The target was methionine aminopeptidase from Saccharolobus solfataricus.

Target sequence: MTEDELNKLLLAGKIAAKARDEVSLDVKASAKVLDICEEVESIIIENKAFPSFPCNISINSEAAHYSPTINDEKRIPEGAVVKLDLGAHIDGFISDTAITISLDSRYQRLLDASKTALEAAITNFKAGLSIGEIGRVIEKVIRAQGYKPIRNLGGHLIRRYELHAGVFIPNVYERGLGVIQSDSVYAIEPFATDGGGEVVEGKSITIYSLKNPNIKGLSSRENELIDFIYTRFNYLPFSERWLKEFSTNVDELRNNIKNLVKKGALRGYPILIEIKKGVVSQFEHTVIVKGDSIIVSTKSL

Starting nanobody sequence: QVQLVESGGGVVQPGRSLRLSCAASGFTFSYYDMGWYRQAPGKQRELVASISSSGGSTYYADSVKGRFTISRDNSKNTMYLQMNSLKPEDTAVYYCAAGRYYEWGLSYDYWGQGTQVTVSS

Predicted starting complex, target first:
Amino acid sequence: MTEDELNKLLLAGKIAAKARDEVSLDVKASAKVLDICEEVESIIIENKAFPSFPCNISINSEAAHYSPTINDEKRIPEGAVVKLDLGAHIDGFISDTAITISLDSRYQRLLDASKTALEAAITNFKAGLSIGEIGRVIEKVIRAQGYKPIRNLGGHLIRRYELHAGVFIPNVYERGLGVIQSDSVYAIEPFATDGGGEVVEGKSITIYSLKNPNIKGLSSRENELIDFIYTRFNYLPFSERWLKEFSTNVDELRNNIKNLVKKGALRGYPILIEIKKGVVSQFEHTVIVKGDSIIVSTKSL
Amino acid sequence: QVQLVESGGGVVQPGRSLRLSCAASGFTFSYYDMGWYRQAPGKQRELVASISSSGGSTYYADSVKGRFTISRDNSKNTMYLQMNSLKPEDTAVYYCAAGRYYEWGLSYDYWGQGTQVTVSS
Repeated sequence: MTEDELNKLLLAGKIAAKARDEVSLDVKASAKVLDICEEVESIIIENKAFPSFPCNISINSEAAHYSPTINDEKRIPEGAVVKLDLGAHIDGFISDTAITISLDSRYQRLLDASKTALEAAITNFKAGLSIGEIGRVIEKVIRAQGYKPIRNLGGHLIRRYELHAGVFIPNVYERGLGVIQSDSVYAIEPFATDGGGEVVEGKSITIYSLKNPNIKGLSSRENELIDFIYTRFNYLPFSERWLKEFSTNVDELRNNIKNLVKKGALRGYPILIEIKKGVVSQFEHTVIVKGDSIIVSTKSL
Repeated sequence: QVQLVESGGGVVQPGRSLRLSCAASGFTFSYYDMGWYRQAPGKQRELVASISSSGGSTYYADSVKGRFTISRDNSKNTMYLQMNSLKPEDTAVYYCAAGRYYEWGLSYDYWGQGTQVTVSS
């Protein structure tokens, strides 16, 4: 990891933390989810970075993978538990962070469970440690508060232009996952719930990424859309909200996206929902491992 | 060492049944979502069925819905696929896979070697 690469990671982290901390104050009952996520994305762009993925805003039993659609009218309910998940990149050097806000004080202990688990995981995070031991730390903290960790969802290794680079950071103890590497970047994201401790896919798909740009038999318009996506986002996730420059006809755009997913050119990311509809809390930081040091790039300033 | 070992494949007549098994070792089976994929010669591998880590949620491809049943026994580290009313188009190599959600989707990290199912008269 060069000094220049580290500086880009640190700056991307600062920008993501700024967006997270400023916009979380606007998470209130009746606020439009579209307005919240557009504000996140605007702060990132105004600070000369790019969103590394569409702003996620997940409510109650929704764990992940909802981003507002074009002209989305969804509003935050009274008493909601809201996960705001966002990231920034500079030249493909990524930050990824999340916060939970509860509009119902009865859920504060659930939030504390995932937040304290994140703090404990970071305190123990070091090169050479078994990755599964991070899962043990997270699991112990969450269960001690009377909640369940989500066992089939977790954090990940990050590489340049790769949000998920093939290494899983669990929320539960697990053997055989290898060790934490120096000169590496990880997302650590404990999920706690009062439900069953498992996510399943819902039906809504609002986030996509390029899967295979070389699919044969596509129309001229479909190939133009693939080229637009590759040029703007590479293989990073995107929202239909970012495709307005390509097409102002929303129904046509959605049909093109649907067909490209069906043909295997794009991947869709279905919303993830707690299996028993339990309420979910998430906190997440990006951590840089450099030598025997740990840097939390997304910590508040 | 992670292993997924399929068994129960074979040659059967149309309309008959087969039951596939996938024995897992080397990882904590109950933490993983499991899936059955199939691949016919010259075709892309396709998802046939999947089951959540607890067994509480299932998915089926339209081509097999109502005929196939996926299940798992976490105490035995084993997943099953009951295949009823088999058709010639079900002929393929069947693979088991184990995965979980990274923030950015389900990733099947572990794969078996496959078992052949042939449906012909």

All structures and binding effects were computed rather than measured, and may be mistaken.

## Trial 1: S30N/Y59N

S30N/Y59N slightly improved predicted affinity over the starting design and became the reference, the best design so far and the basis for further substitutions. In the binder's CDR1, Asn30 kept the backbone hydrogen bond that serine had made to target Arg151. In CDR2, neither tyrosine nor asparagine at position 59 made lasting contact. The contacts did not explain the small gain.

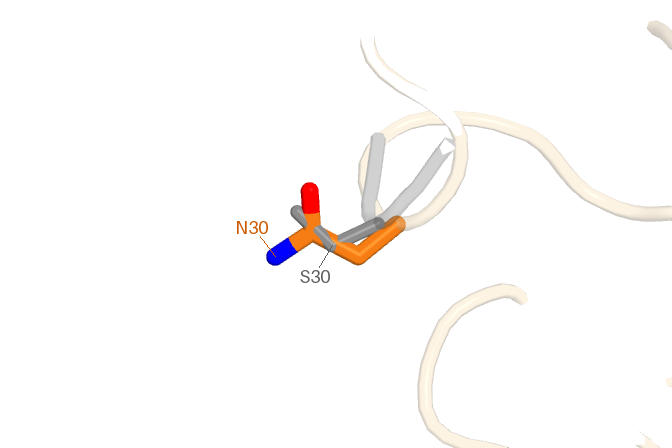
S30N, with the old side chain in gray and the new in orange; target residues, blue in close-ups, are too distant to appear here. Dashes in these pictures mark polar contacts in a single prediction; some don't hold up in repeat predictions, and the text doesn't count them.

## Trial 2: N30S/S54T

In silico, N30S/S54T probably lowered affinity, and the reference was kept. Thr54 in CDR2 preserved serine's hydrogen bonds to target Glu198 and added packing against it, while the restored Ser30 only grazed target Arg151. Binder Asp33 now lay near the like-charged Glu198, a possible cost, although the contacts offered no clear explanation.

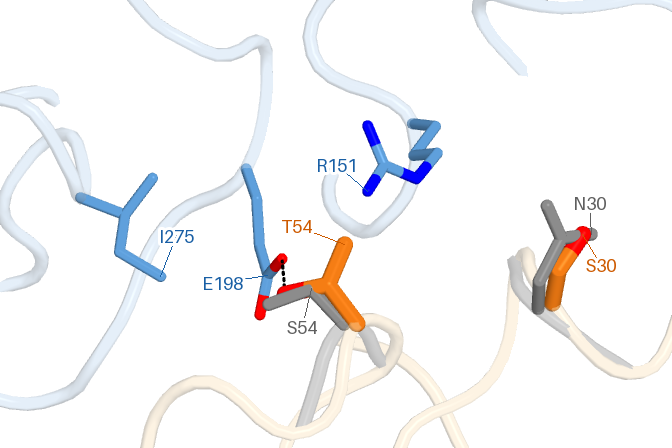
N30S/S54T with target Arg151, Glu198 and Ile275.

## Trial 3: N30S/S50R

The N30S/S50R variant had increased predicted affinity and became the reference. Ser50 in CDR2 had made no stable contact, whereas the longer, positively charged arginine formed a salt bridge with Glu201 on a target strand. Binder position 30 kept its backbone bond to target Arg151, making the bridge the likelier source of the gain. This came despite binder Ser52 losing its hydrogen bond to target Glu198 and binder Asp33 approaching that same acid.

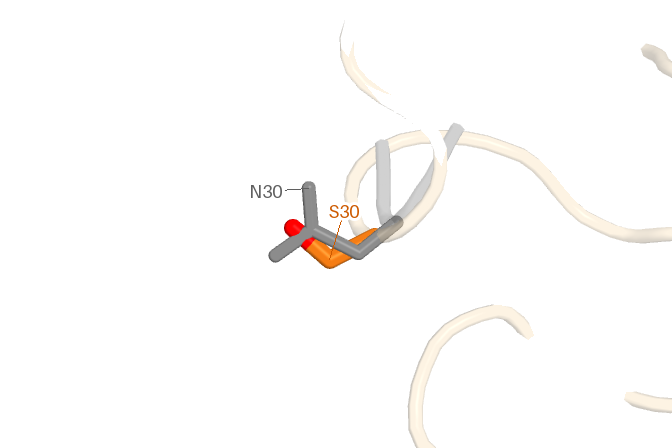
N30S, with no target residue near enough to be drawn.

## Trial 4: Y31F/R50S

With Y31F/R50S, modelled binding deteriorated, and neither substitution was kept. Phe31 in CDR1 lay against target Arg151 and Val172, as tyrosine had, and also reached Glu174, which lost its packing with binder Tyr32. Ser50 gave up the salt bridge to target Glu201. That loss plausibly contributed, but could not be separated from removal of the Tyr31 hydroxyl.

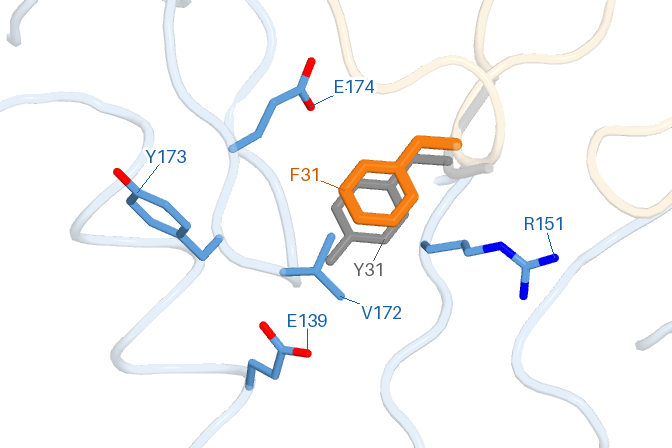
Y31F with target Glu139, Arg151, Val172, Tyr173 and Glu174.

## Trial 5: W104F/S107Y

W104F/S107Y amounted to a slight upgrade in predicted binding and was carried forward. In CDR3, Phe104 occupied the same largely hydrophobic pocket as tryptophan, lined by target Phe53, His65, Leu163, Ile207, Pro237 and Tyr269, so the smaller ring appeared sufficient. Tyr107 rested against target His164, which serine had only brushed. Either substitution could have supplied the gain.

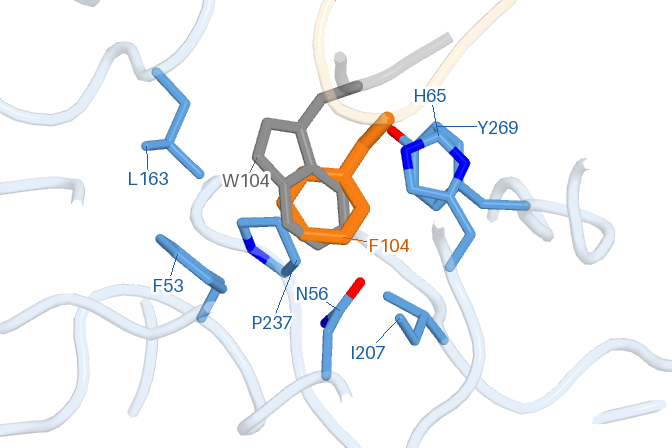
W104F among target Phe53, Asn56, His65, Leu163, Ile207, Pro237 and Tyr269.

## Trial 6: R100I/Y102F/Y107L

Computationally, the binder carrying R100I/Y102F/Y107L bound far less favorably than the reference and was discarded. In the reference CDR3, Arg100 had formed a salt bridge with target Glu174 and lain against Asn152 and Phe168. Binder Tyr102 had contacted target His164, Val167 and Phe168, and binder Tyr107 had also met His164. The variant could not be placed reliably on the target, so its contacts were unknown. Losing the charged arginine was a plausible cause, though not an isolated one.

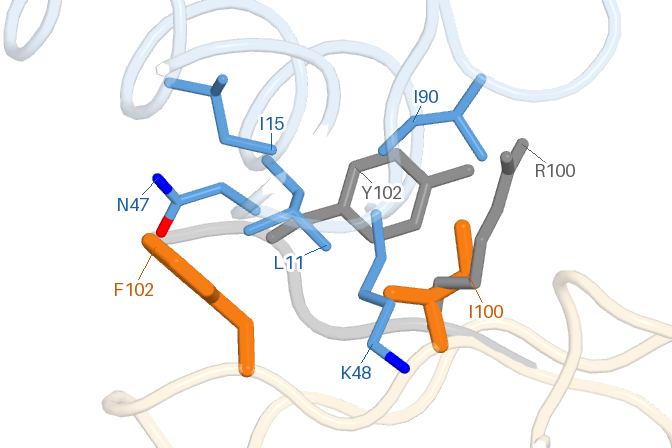
R100I/Y102F, with the old binder laid onto the new pose, beside target Leu11, Ile15, Asn47, Lys48 and Ile90.

## Trial 7: R50V/F104W/Y107S

R50V/F104W/Y107S diminished predicted affinity and was not adopted. Short, uncharged Val50 could not replace arginine's bridge to target Glu201. Trp104 retained the pocket contacts and added a backbone hydrogen bond to target His65, while Ser107 nearly lost touch with target His164. Because the CDR3 substitutions merely undid a slight gain, the missing bridge probably accounted for part of the decline.

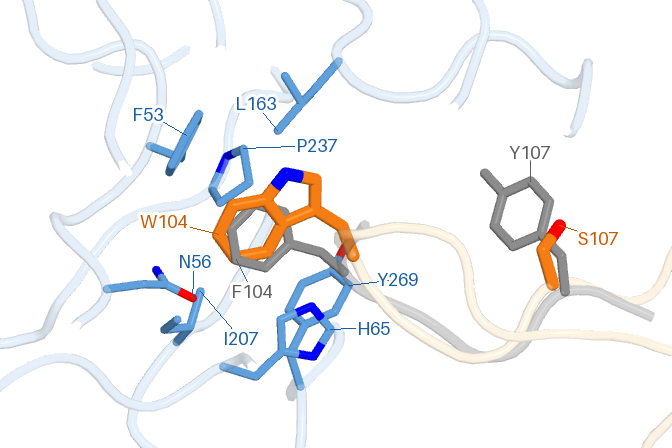
F104W/Y107S with target residues including Phe53, His65, Leu163 and Tyr269.

## Trial 8: R50S/F104Y/Y107S

In silico, R50S/F104Y/Y107S lowered affinity, leaving the reference unchanged. Tyr104 stayed in the pocket, gaining a hydrogen bond to target Asn56 and contact with His164. However, Ser50 lost the bridge to target Glu201, and Ser107 no longer reached His164. The new polar contact apparently did not offset these losses, and the merit of tyrosine itself remained unresolved.

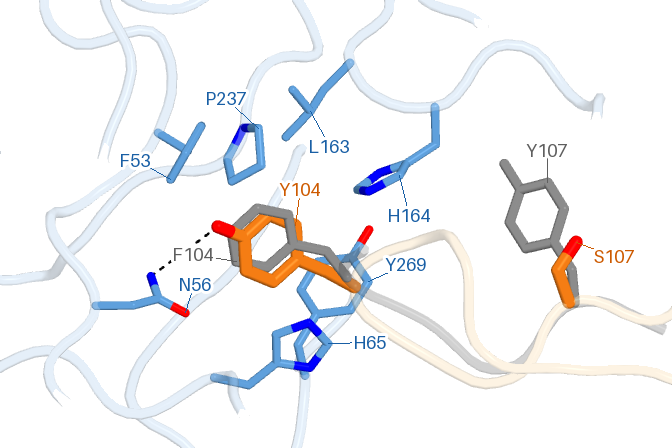
F104Y/Y107S with target residues including Phe53, Asn56, His65 and His164.

## Trial 9: R50S/S53G/E103K/Y107T

The R50S/S53G/E103K/Y107T variant showed increased computed affinity and became the reference. Glu103 in CDR3 had sat close to an acidic cluster of target Asp85, Asp96, Glu189 and Glu284. Lysine formed salt bridges with those residues, kept the backbone bond to target His65, and lay against Phe53 and His156.

Thr107 maintained contact with target His164. Elsewhere, Ser50 lost the bridge to target Glu201, and Gly53 in CDR2 gave up serine's hydrogen bonds to target Arg151 and Glu198. Replacing repulsion with attraction at position 103 most likely outweighed these losses, although E103K was not tested alone.

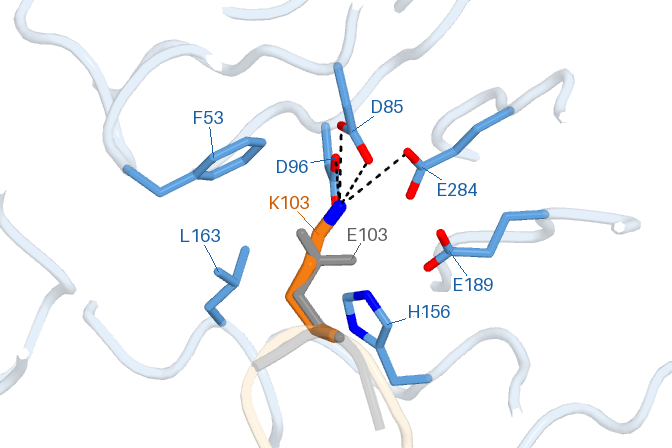
E103K with target Phe53, Asp85, Asp96, His156, Leu163, Glu189 and Glu284.

## Trial 10: K103G/G105D

With K103G/G105D, predicted binding held steady, and the reference was retained. Gly103 lost lysine's salt bridges but formed a backbone-to-backbone hydrogen bond with target Gly154. Nearby in CDR3, Asp105 made a salt bridge to target Arg267 and packed against Tyr269, both of which glycine had only skimmed. Binder Phe104 lost some pocket contacts. Gains and losses may have cancelled, or lysine's main benefit may have been the removal of glutamate.

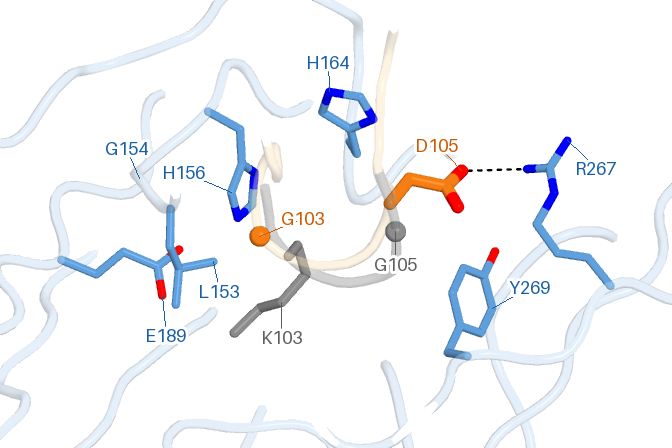
K103G/G105D with target residues including Gly154, Glu189, Arg267 and Tyr269.

## Trial 11: D33N/T107S

D33N/T107S was neutral for modelled binding and was not carried forward. Asn33 in CDR1 hydrogen-bonded to target Asn152 just as aspartate had, suggesting that this contact did not require a charge. Ser107 lacked threonine's methyl group and lost the packing against target His164, with no evident net cost.

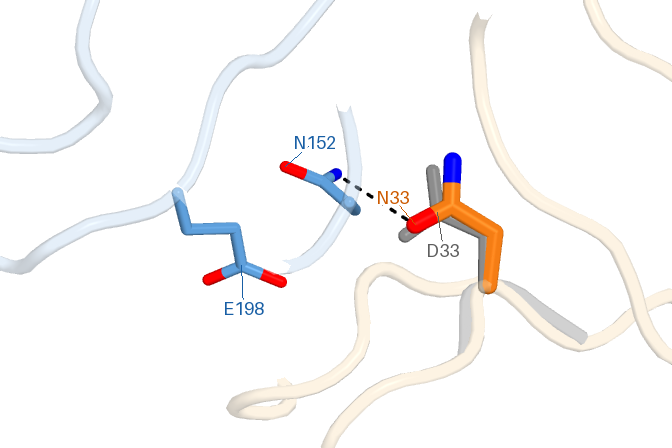
D33N with target Asn152 and Glu198.

## Trial 12: S52L/F104S

Computationally, the S52L/F104S binder bound far less favorably than the reference and was rejected. Leu52 in CDR2 exchanged a hydrogen bond to target Glu198 for packing against Glu198, Val200 and Ile275. Small, polar Ser104 contacted target His164 and Tyr269 but vacated most of the hydrophobic pocket. Binder Tyr101 also lost its hydrogen bond to target Glu201. The emptied pocket was the likeliest cause, although Leu52 may have contributed.

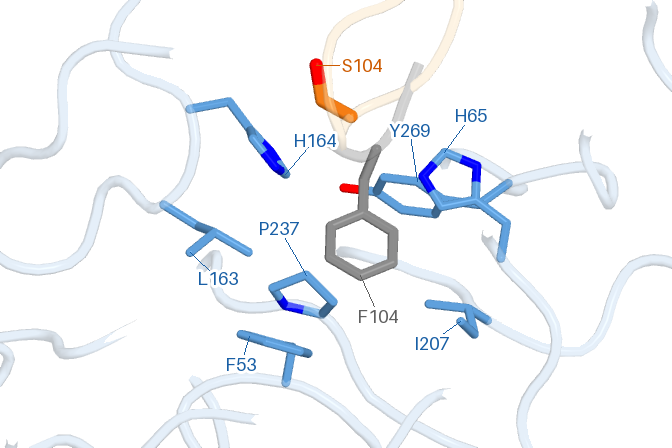
F104S among target Phe53, His65, Leu163, His164, Ile207, Pro237 and Tyr269.

## Trial 13: Y102H/T107F

Y102H/T107F retained about the same predicted affinity and did not replace the reference. His102 gained a hydrogen bond to target His164 but lost tyrosine's contacts with Gly166 and Phe168. Phe107 met His164 as threonine had, while binder Tyr101 lost its backbone bond to target Gly154. These exchanges appeared to balance.

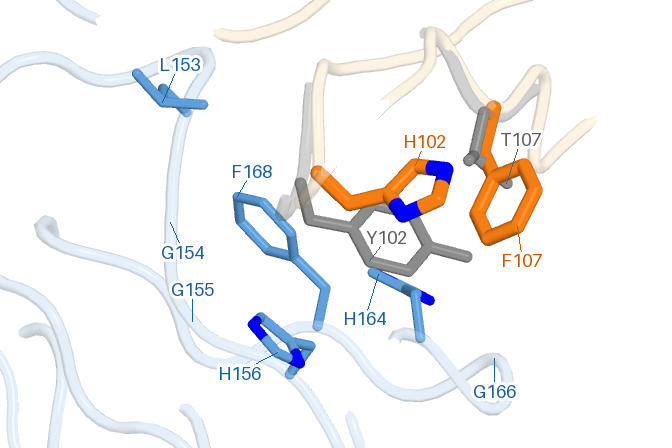
Y102H/T107F with target residues including Gly154, His164, Gly166 and Phe168.

## Trial 14: Y102H/K103G

In silico, Y102H/K103G raised affinity, and the variant became the reference. His102 kept only target Phe168 among tyrosine's packing partners. Gly103 again surrendered the salt bridges, kept the backbone bond to target His65 and gained one to the backbone of Gly154.

Glycine's flexibility may have let CDR3 settle against that target strand without placing a negative charge near the acidic cluster. Each substitution had, however, appeared in a neutral pair earlier, so the benefit seemed to depend on context and could be assigned to neither alone.

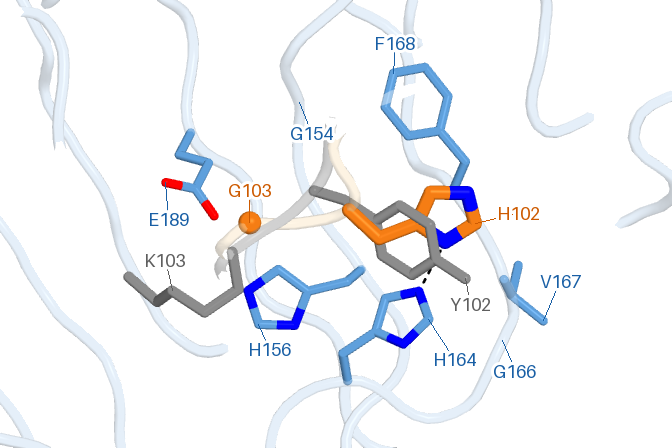
Y102H/K103G with target residues including Gly154, His156, Phe168 and Glu189.

## Trial 15: G105D/T107F

The G105D/T107F variant roughly matched the reference in predicted affinity and was not kept. Unlike glycine, Asp105 formed a salt bridge with target Arg267 and a hydrogen bond to His164. Phe107 lay against target His164 and Gly166, whereas threonine had no persistent contact in this reference. These additions may have been offset as binder Gly103 shifted its backbone bond from target His65 to His164 and binder Phe104 lost contact with target Phe53.

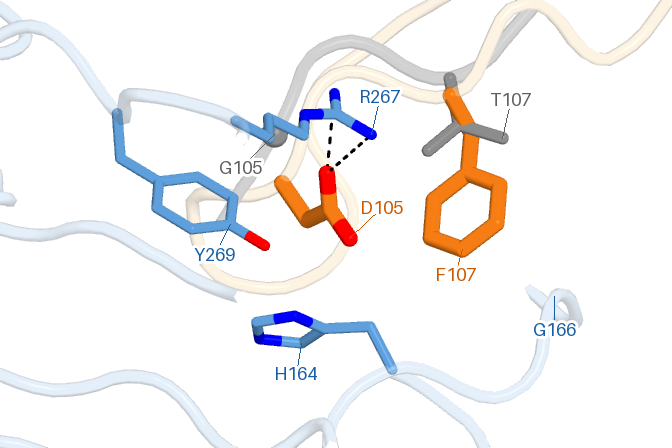
G105D/T107F with target His164, Gly166, Arg267 and Tyr269.

## Trial 16: S50R/G105D

With S50R/G105D, computed binding held steady, and the reference stood. Arg50 restored the salt bridge to target Glu201, and Asp105 paired with target Arg267, while binder Ser52 lost its hydrogen bond to target Glu198. Charged groups must shed water to pair, which may explain why the bridges brought no net gain. The earlier apparent value of Arg50 did not carry over to this combination.

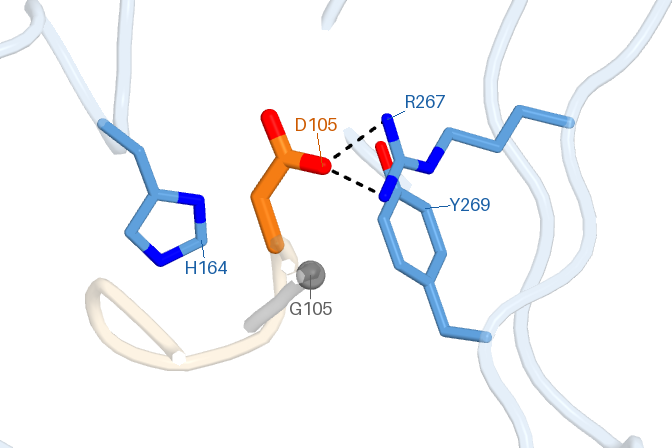
G105D with target His164, Arg267 and Tyr269.

## Trial 17: S57Y/G105D/Y108W

S57Y/G105D/Y108W was a neutral change for predicted binding and was not adopted. Tyr57 in CDR2 kept serine's contact with target Val200 and added a hydrogen bond to the backbone of Glu201. Asp105 again bridged to target Arg267, but the bond between binder Ser52 and target Glu198 was lost. Neither aromatic residue at CDR3 position 108 engaged the target consistently. The added contacts seemed only to compensate for what was lost.

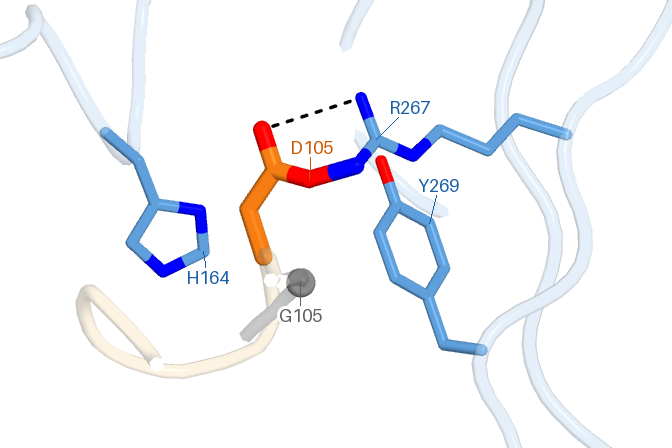
G105D beside target His164, Arg267 and Tyr269.

## The best design and the target's preferences

The best design came from trial 14 and carried S53G/Y59N/Y102H/E103G/W104F/S107T relative to the start. It was predicted to bind far better than the starting nanobody, and its interface was modelled with confidence.

Final sequence: QVQLVESGGGVVQPGRSLRLSCAASGFTFSYYDMGWYRQAPGKQRELVASISGSGGSTNYADSVKGRFTISRDNSKNTMYLQMNSLKPEDTAVYYCAAGRYHGFGLTYDYWGQGTQVTVSS

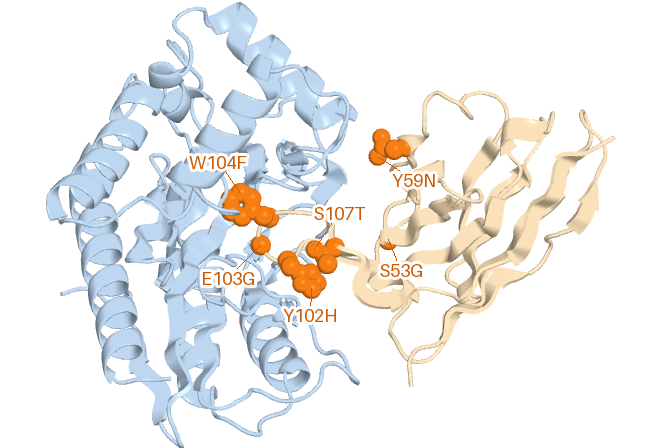
The final complex, with the target in pale blue, the binder in pale orange and side chains that differ from the start as orange spheres.

The predictions favored an interface carried mainly by CDR3. They favored an aromatic ring at binder position 104, with phenylalanine sufficient for the pocket around target Phe53, Leu163 and Tyr269. At position 103, the better designs had glycine bonded to the target backbone or lysine facing the acidic cluster, and the best paired glycine with His102 against target Phe168. Binder Arg100 supplied a positive charge for target Glu174. Binder Tyr101, never substituted, bonded to the backbone of target Asn152 and Gly154 and to Glu201.

Support came from binder Tyr31 and Tyr32 along target Arg151, Val172 and Glu174, from aspartate or asparagine at binder position 33 facing target Asn152, and from the small hydroxyl side chains of binder Ser52 and Ser54 at target Glu198. Arginine at binder position 50 appeared helpful only in some backgrounds, position 107 tolerated varied side chains, and no combination containing Asp105 brought a gain.

The predictions argued against an acidic residue at position 103, a small polar residue at 104, and replacing Arg100 together with the residues at 102 and 107, although each of these inferences rested on substitutions made in combination.